# Designing an antibody Fv against a HotDog domain

The target is the acyl-CoA thioesterase-like N-terminal HotDog domain-containing protein of Henriciella mobilis.

Target (residues unprefixed): MTDTAAPASIFPAINYASPGNGTATLPDASDELLAALMVQGLRSLANSIAGDRAAHTVSVSLDMTGAAFLGGEVAIQTEVDRQTRTLAFMNGSLSCGGKVLLKATAIFRLADKA

Starting Fv (heavy chain H:, light chain L:, each numbered sequentially): VH: QVQLVQSGAEVKKPGSSVKVSCKASGGTLGDDEISWVRQAPGQGLEWMGWIDLYSGQINYAQKFQGRVIITADESSNTAYMELNSLKSEDTAVYYCAKADDSFDDYDDDYDLDIFGIWGQGTMVTVSS VL: DIVLTQTPLSLPVSLGDQASISCRSSQSLLHSVFGNLLHWYLQKPGQSPKLLIYKASNRYSGVPDRFSGSGSGTDFTLKISRVEAEDLGVYFCSQSLVFQPPTFGAGTKLELK

Computed backbone of the complex, before any changes:
Amino acid sequence: MTDTAAPASIFPAINYASPGNGTATLPDASDELLAALMVQGLRSLANSIAGDRAAHTVSVSLDMTGAAFLGGEVAIQTEVDRQTRTLAFMNGSLSCGGKVLLKATAIFRLADKA
Amino acid sequence: QVQLVQSGAEVKKPGSSVKVSCKASGGTLGDDEISWVRQAPGQGLEWMGWIDLYSGQINYAQKFQGRVIITADESSNTAYMELNSLKSEDTAVYYCAKADDSFDDYDDDYDLDIFGIWGQGTMVTVSS
Amino acid sequence: DIVLTQTPLSLPVSLGDQASISCRSSQSLLHSVFGNLLHWYLQKPGQSPKLLIYKASNRYSGVPDRFSGSGSGTDFTLKISRVEAEDLGVYFCSQSLVFQPPTFGAGTKLELK
Repeated sequence: MTDTAAPASIFPAINYASPGNGTATLPDASDELLAALMVQGLRSLANSIAGDRAAHTVSVSLDMTGAAFLGGEVAIQTEVDRQTRTLAFMNGSLSCGGKVLLKATAIFRLADKA
Repeated sequence: QVQLVQSGAEVKKPGSSVKVSCKASGGTLGDDEISWVRQAPGQGLEWMGWIDLYSGQINYAQKFQGRVIITADESSNTAYMELNSLKSEDTAVYYCAKADDSFDDYDDDYDLDIFGIWGQGTMVTVSS
Repeated sequence: DIVLTQTPLSLPVSLGDQASISCRSSQSLLHSVFGNLLHWYLQKPGQSPKLLIYKASNRYSGVPDRFSGSGSGTDFTLKISRVEAEDLGVYFCSQSLVFQPPTFGAGTKLELK
């Protein structure tokens, strides 16, 4: 029997304290999961800024620090560097136990929804 | 056809403050970013900060953090830059600058600090 | 902060000469989406700066076609095919790479021999 429904998100849920900021628990060390958490956090902040508009991804740049990580609770932090009428410039980081696992920058275009 | 018209030259004593105005003519400041850039005599250009009139966000160059205040009054179509605790090293021409309105046809260039429109400059002399 | 190094600092010319001005950046100014975020301005004596070239090679509205920009990444060039009297003044490169404060080169003075 084939699965005819798309599965629920395979990415860990983020417990948000505020848009783009929160925690998640990862089962193991996976660059893919770290990247997914970072992008989800950045989009959460971008959507909050966009309000009634749409936030479209222009770019995301991720730098893995190489810090050791074997799974566990990850803190997600994002902030707005610069916001104009049409662009939002953001940075973010993931950390565990005070060690930074990943840093990111992102740019979103803010546009009226079709 | 938007022009930025700045307030006149000022002579100040060390320790005082100056507030330079920048008024849009032939158009409005609108939802624009307005940047402030200075040029000491015989020297290059130095970005001081900007204000975005749509979001209300303000950003200052680290060198001027704590001494510069950038504001705007949309009802008078005027942006302001105030520099406090003046030193002789602050003697310079101060400019306001913005992107050209024609960049609105390009969804990114308008917000990339490409200064198509400059005020005429305001000479601030700090002498004791 | 990103440092822009212009050469030469002074460029004596005769009217009608070709002129070439270099700007080198301490890091790449090429953004994968926005392109090369390097711009050229001319400041004539007693005037504010005026935009000539944006994003390395795009001539700003009203700029004569004798001006051209080229380069990518860290090395950029402004060329004037035939210098005219109204071209004299100080040329500045500027960068506006995202997530960085804008910075300017020290300038190149284009002057008569």

All structures and binding effects here come from prediction, not from laboratory measurement.

## Around the target's T84–T86 loop

If the H:Y54->T, H:D111->L variant were made, would it lose grip on the target? No, its predicted grip stays about the same. In the starting design, our template, H:Y54 of CDR-H2 rests against R53 and R85, while H:D111 of CDR-H3 hydrogen-bonds to T84 and T86. Neither replacement keeps a steady contact, but the pose shifts and H:Y110 reaches L87 and F89, perhaps compensating.

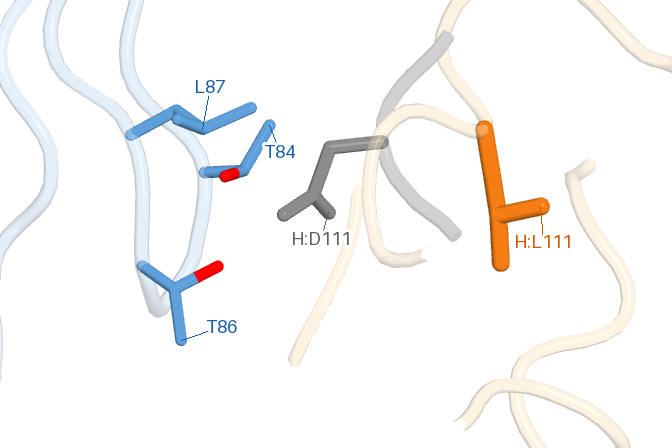
H:D111->L near T84, T86 and L87, with the old side chain gray, the new one orange and target residues blue. Throughout, dashed lines are the polar contacts of just the one model drawn; the text follows the consensus of the predictions, so the two can differ.

Would you expect H:D111->Q with L:V98->Y to loosen the binder's hold? No, the modelled hold is essentially unchanged. Glutamine gives up the threonine hydrogen bonds, and the bulky tyrosine in CDR-L3 keeps valine's contact with F89 but not I107. The pose moves and H:Y110 again finds F89. The template stays.

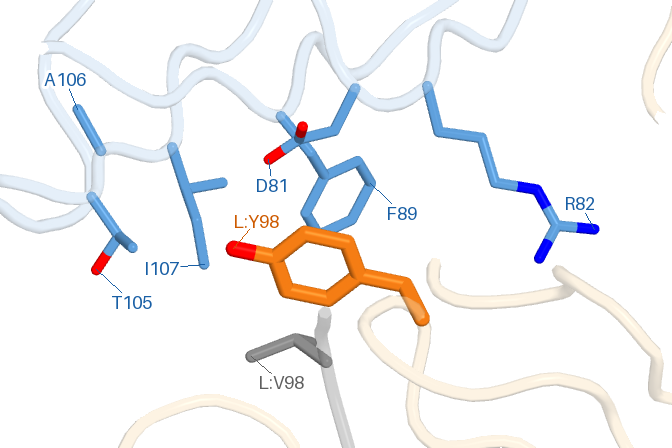
L:V98->Y among target residues including R82, F89 and I107.

What is the expected effect of H:D31->T with H:D107->N on binding? Little or none. H:D31 in CDR-H1 lies against R85, which threonine only grazes. Position H:107 in CDR-H3 has no steady partner before or after. Both negative charges seem dispensable here, and the template is unchanged.

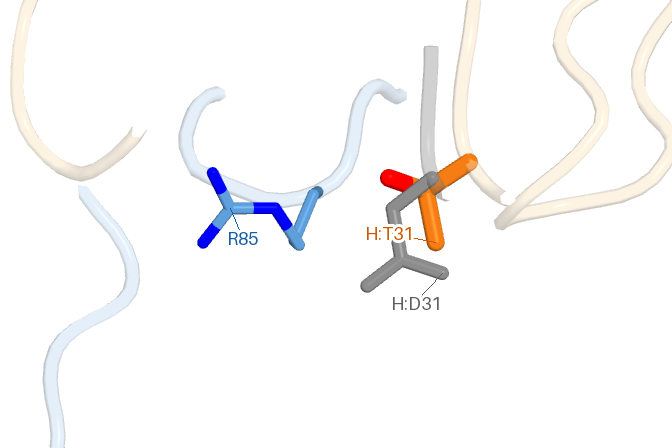
H:D31->T beside R85.

## CDR-H2 and CDR-L3

Do H:Y54->E and L:F99->L reduce affinity? Yes, predicted affinity falls sharply. In the template, H:Y54 meets R53 and R85, and the L:F99 ring in CDR-L3 spans D81, F89, M90, T105 and I107. The variant has no reliable pose. Leucine may be too small to cover that surface, but this pair cannot separate the two mutations.

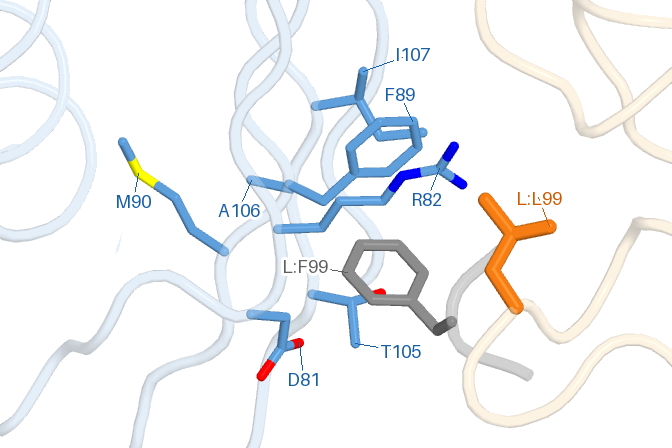
L:F99->L, laid onto the template's pose, near D81, F89, M90, T105 and I107.

Do H:D52->Y and H:Y54->E disrupt association? No, computed association is about the same, so the template stands. Tyrosine at H:52 extends aspartate's contact with T84 to R85. Glutamate at H:54 finds no steady partner, despite the arginines its predecessor touched. Its tolerance here points toward L:F99->L as the previous round's problem, although the new tyrosine could be compensating.

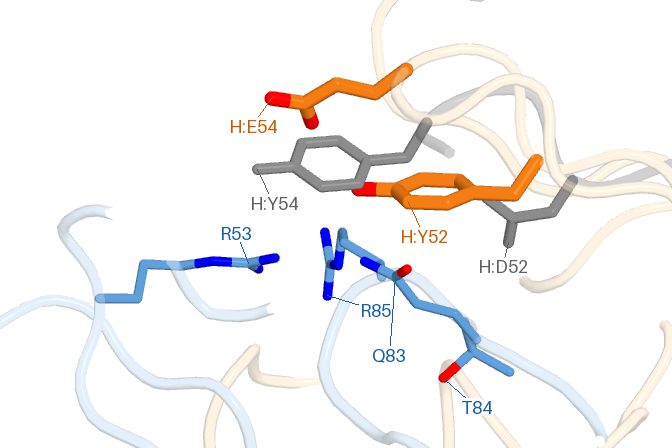
H:D52->Y and H:Y54->E with R53, Q83, T84 and R85.

Would a variant with H:S55->G and L:V98->A lose grip? Yes, its predicted grip loosens. Glycine lacks the hydroxyl of H:S55, and the hydrogen bond to the Q83 backbone disappears. Alanine still touches F89 but no longer I107, and the H:E33 salt bridge to R82 also goes. The previous round lost both polar links without penalty, so the smaller side chain at L:98 may contribute.

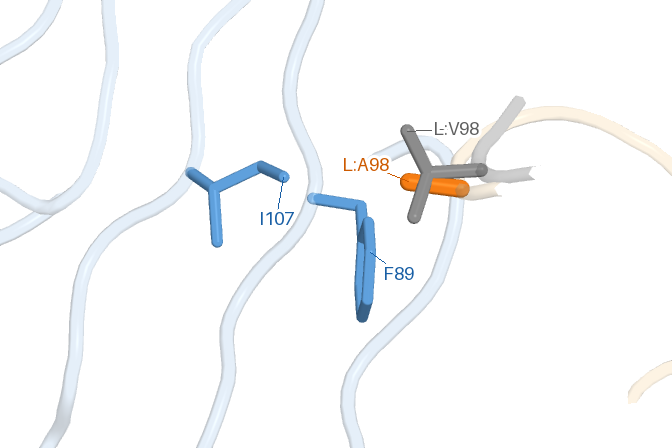
L:V98->A beside F89 and I107.

## Heavy-chain loops at Q83 and R109

Would you expect H:D52->N with H:D108->S to loosen the hold? No, the modelled hold tightens, and this variant becomes the template. Where H:D52 leaned on T84, asparagine hydrogen-bonds to the Q83 backbone, while H:S55 lets go of it. An amide can donate a hydrogen bond that a carboxylate cannot, which may help. In CDR-H3, H:S108 trades a salt bridge with R109 for a hydrogen bond from its own backbone. The pose shifts, bringing H:Y110 onto F89 and H:L112 onto R82 and T84. Neither mutation can claim the gain alone.

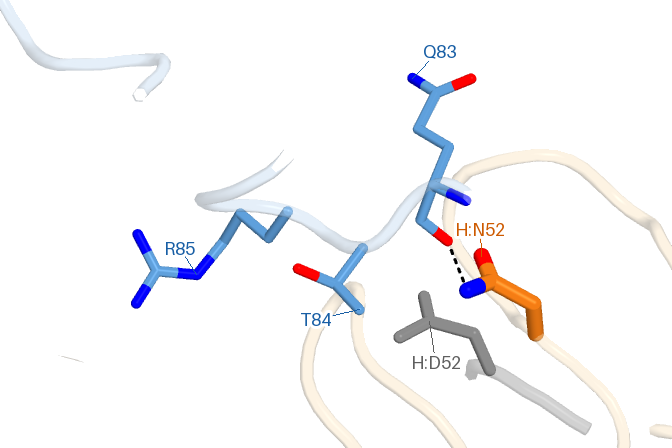
H:D52->N with Q83, T84 and R85.

## The hydrophobic patch around F89

What should H:Y110->F with L:F99->L do to binding? It is expected to diminish it. At H:110 in CDR-H3, the ring stays on F89 without its hydroxyl. L:F99 touches both D81 and F89 in this template, whereas leucine reaches only D81. This second setback involving L:F99->L suggests that the aromatic ring matters.

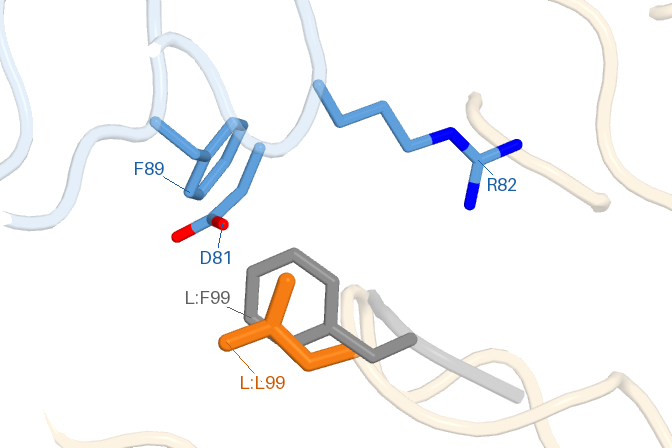
L:F99->L near D81, R82 and F89.

Do H:Y110->F and L:V98->P reduce affinity? No, predicted affinity seems steady, and the template is retained. H:F110 touches L87 as well as F89. Proline keeps valine's contact with F89 but, having no backbone NH, loses the hydrogen bond to R82. Since H:Y110->F is tolerated here, the leucine is the likelier cause of the previous decline.

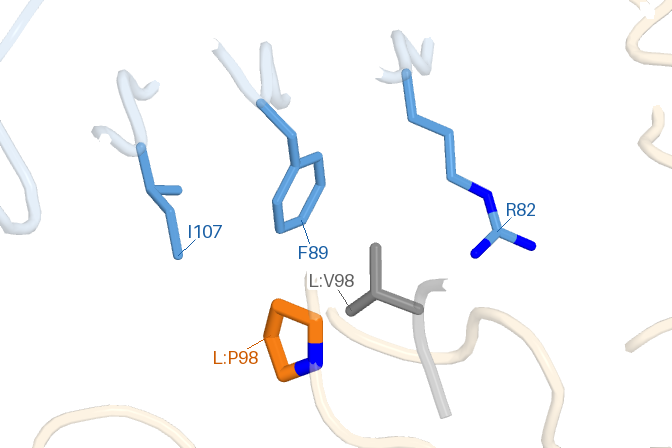
L:V98->P with R82, F89 and I107.

Do H:D113->P and L:F34->M disrupt association? Yes, computed association suffers badly. In the template, H:D113 of CDR-H3 forms a salt bridge with R82, and L:F34 of CDR-L1 covers L87, F89 and I107. No dependable pose emerges for the variant. Proline may distort the loop, or flexible methionine may be a poor substitute for a flat ring.

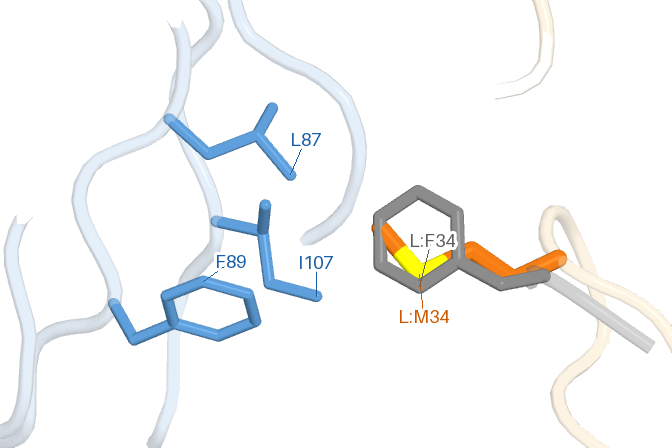
L:F34->M by L87, F89 and I107.

## CDR-H3 and the target's arginines

If H:D31->N and H:L112->S were made, would the binder lose grip? Yes, its predicted grip loosens greatly. H:L112 in CDR-H3 nestles against R82, T84 and F89, while small, polar serine only brushes the first two. Asparagine at H:31 nearly loses R85, but so did threonine without harm. The missing leucine bulk is therefore the more plausible cause.

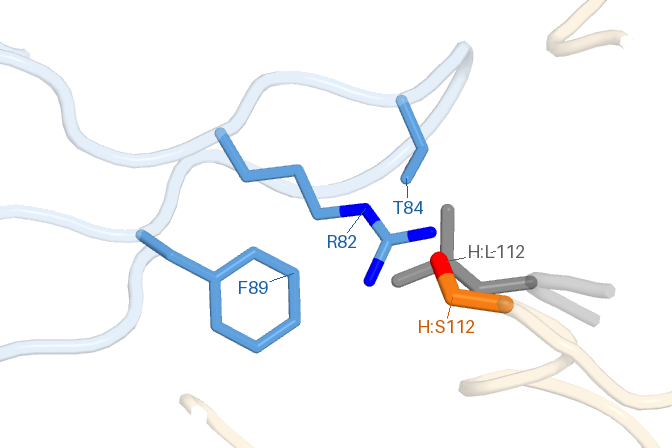
H:L112->S with R82, T84 and F89.

Would you expect H:D31->E with H:D109->N to loosen the hold? Yes, the modelled hold loosens. Glutamate keeps the charge at H:31 yet hardly reaches R85. In CDR-H3, neutral asparagine loses the salt bridge between H:D109 and the target's R109, and H:L112 slips off F89. That charge pair may help position the loop, though it is not tested alone.

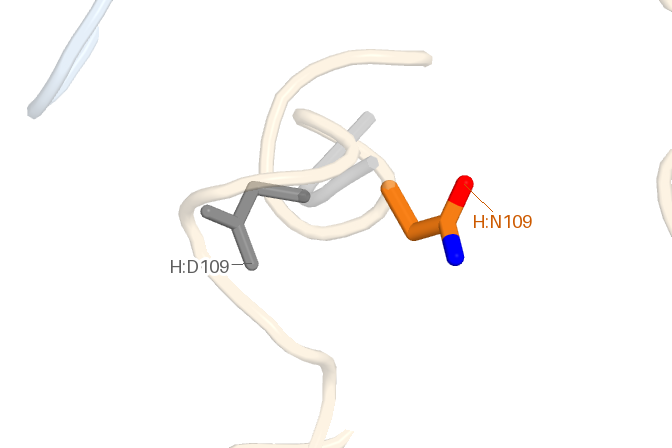
H:D109->N, with the old binder laid onto the new pose and no target residue close enough to draw.

What is the expected effect of H:Y110->F with H:D113->G? Binding is expected to improve, and this variant becomes the template. The H:110 ring leaves F89, and glycine gives up the salt bridge to R82, so these positions' own contacts do not explain the gain. Elsewhere, H:L112 releases R82 and T84, while H:D111 gains hydrogen bonds to T84 and the T86 backbone. Glycine may let the loop settle differently. The earlier setback with proline thus seems unlikely to reflect the lost charge alone.

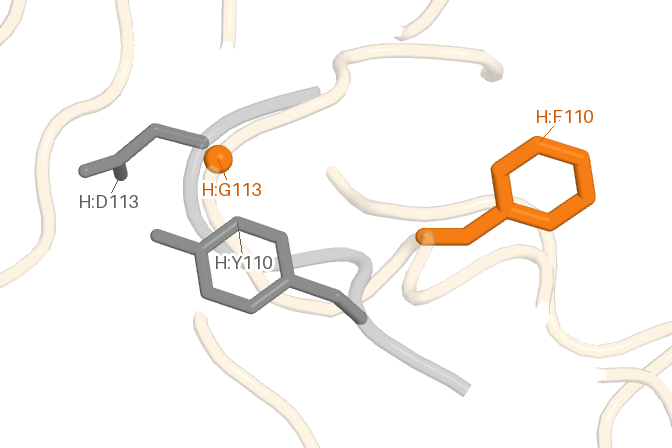
H:Y110->F and H:D113->G, with the old binder laid onto the new pose and no target residue near enough to show.

## The light chain's phenylalanines

Do L:F34->G and L:F99->A reduce affinity? Yes, predicted affinity drops steeply, and the template stays. The pair removes one ring from L87, F89 and I107 and another from D81 and F89, and no trustworthy pose remains. Glycine and alanine presumably leave this greasy surface uncovered, though each one's share is unknown.

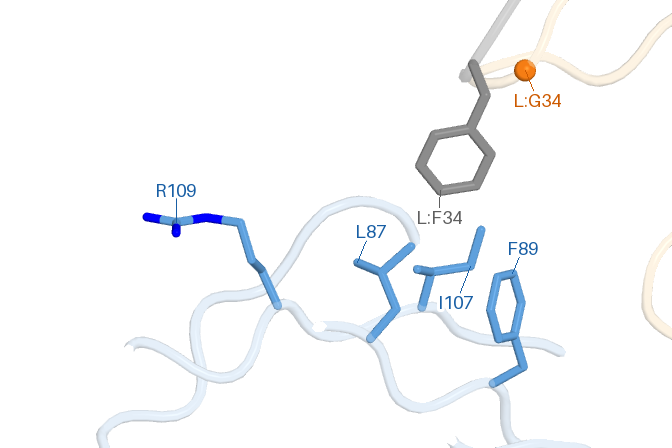
L:F34->G with L87, F89, I107 and R109.

## What this target wants

The best design carries H:D52->N, H:D108->S, H:Y110->F and H:D113->G. It is predicted to bind far better than the start, with moderate confidence in its interface.

Its sequence: VH: QVQLVQSGAEVKKPGSSVKVSCKASGGTLGDDEISWVRQAPGQGLEWMGWINLYSGQINYAQKFQGRVIITADESSNTAYMELNSLKSEDTAVYYCAKADDSFDDYDSDFDLGIFGIWGQGTMVTVSS VL: DIVLTQTPLSLPVSLGDQASISCRSSQSLLHSVFGNLLHWYLQKPGQSPKLLIYKASNRYSGVPDRFSGSGSGTDFTLKISRVEAEDLGVYFCSQSLVFQPPTFGAGTKLELK

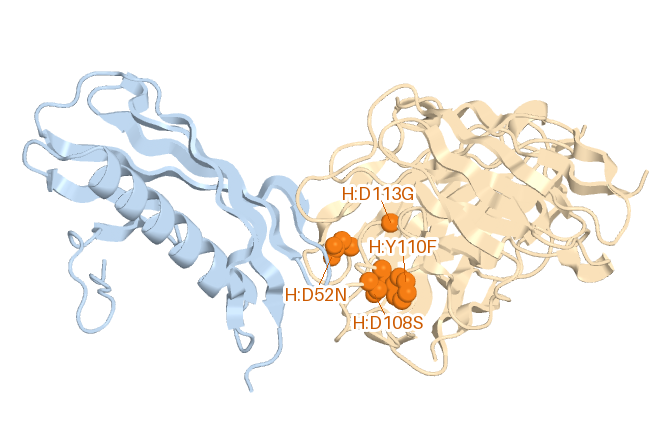
The final complex, with the target pale blue, the binder pale orange and side chains that differ from the start as orange spheres.

The predictions favor hydrophobic cover for L87, F89 and I107: aromatic rings at L:34 and L:99, leucine at H:112, and more than alanine at L:98, where valine, tyrosine and proline all serve.

Around that patch, they favor acids facing arginines. H:D109 pairs with R109, and the final model also pairs H:E33 with R82, and H:D32 and H:D104 with R85, although those three acids are never mutated. H:N52 hydrogen-bonds to the Q83 backbone. H:D111 bonds to T84 and T86, though it is replaceable in the starting design. Not every salt bridge is needed: the best design has serine at H:108 and glycine at H:113. Positions H:31, H:54 and H:107 appear to allow some change.

Since every mutation comes paired, the cautions are inferences: avoid replacing either light-chain phenylalanine with a smaller or non-aromatic residue, making H:112 small and polar, neutralizing H:109, or putting proline at H:113.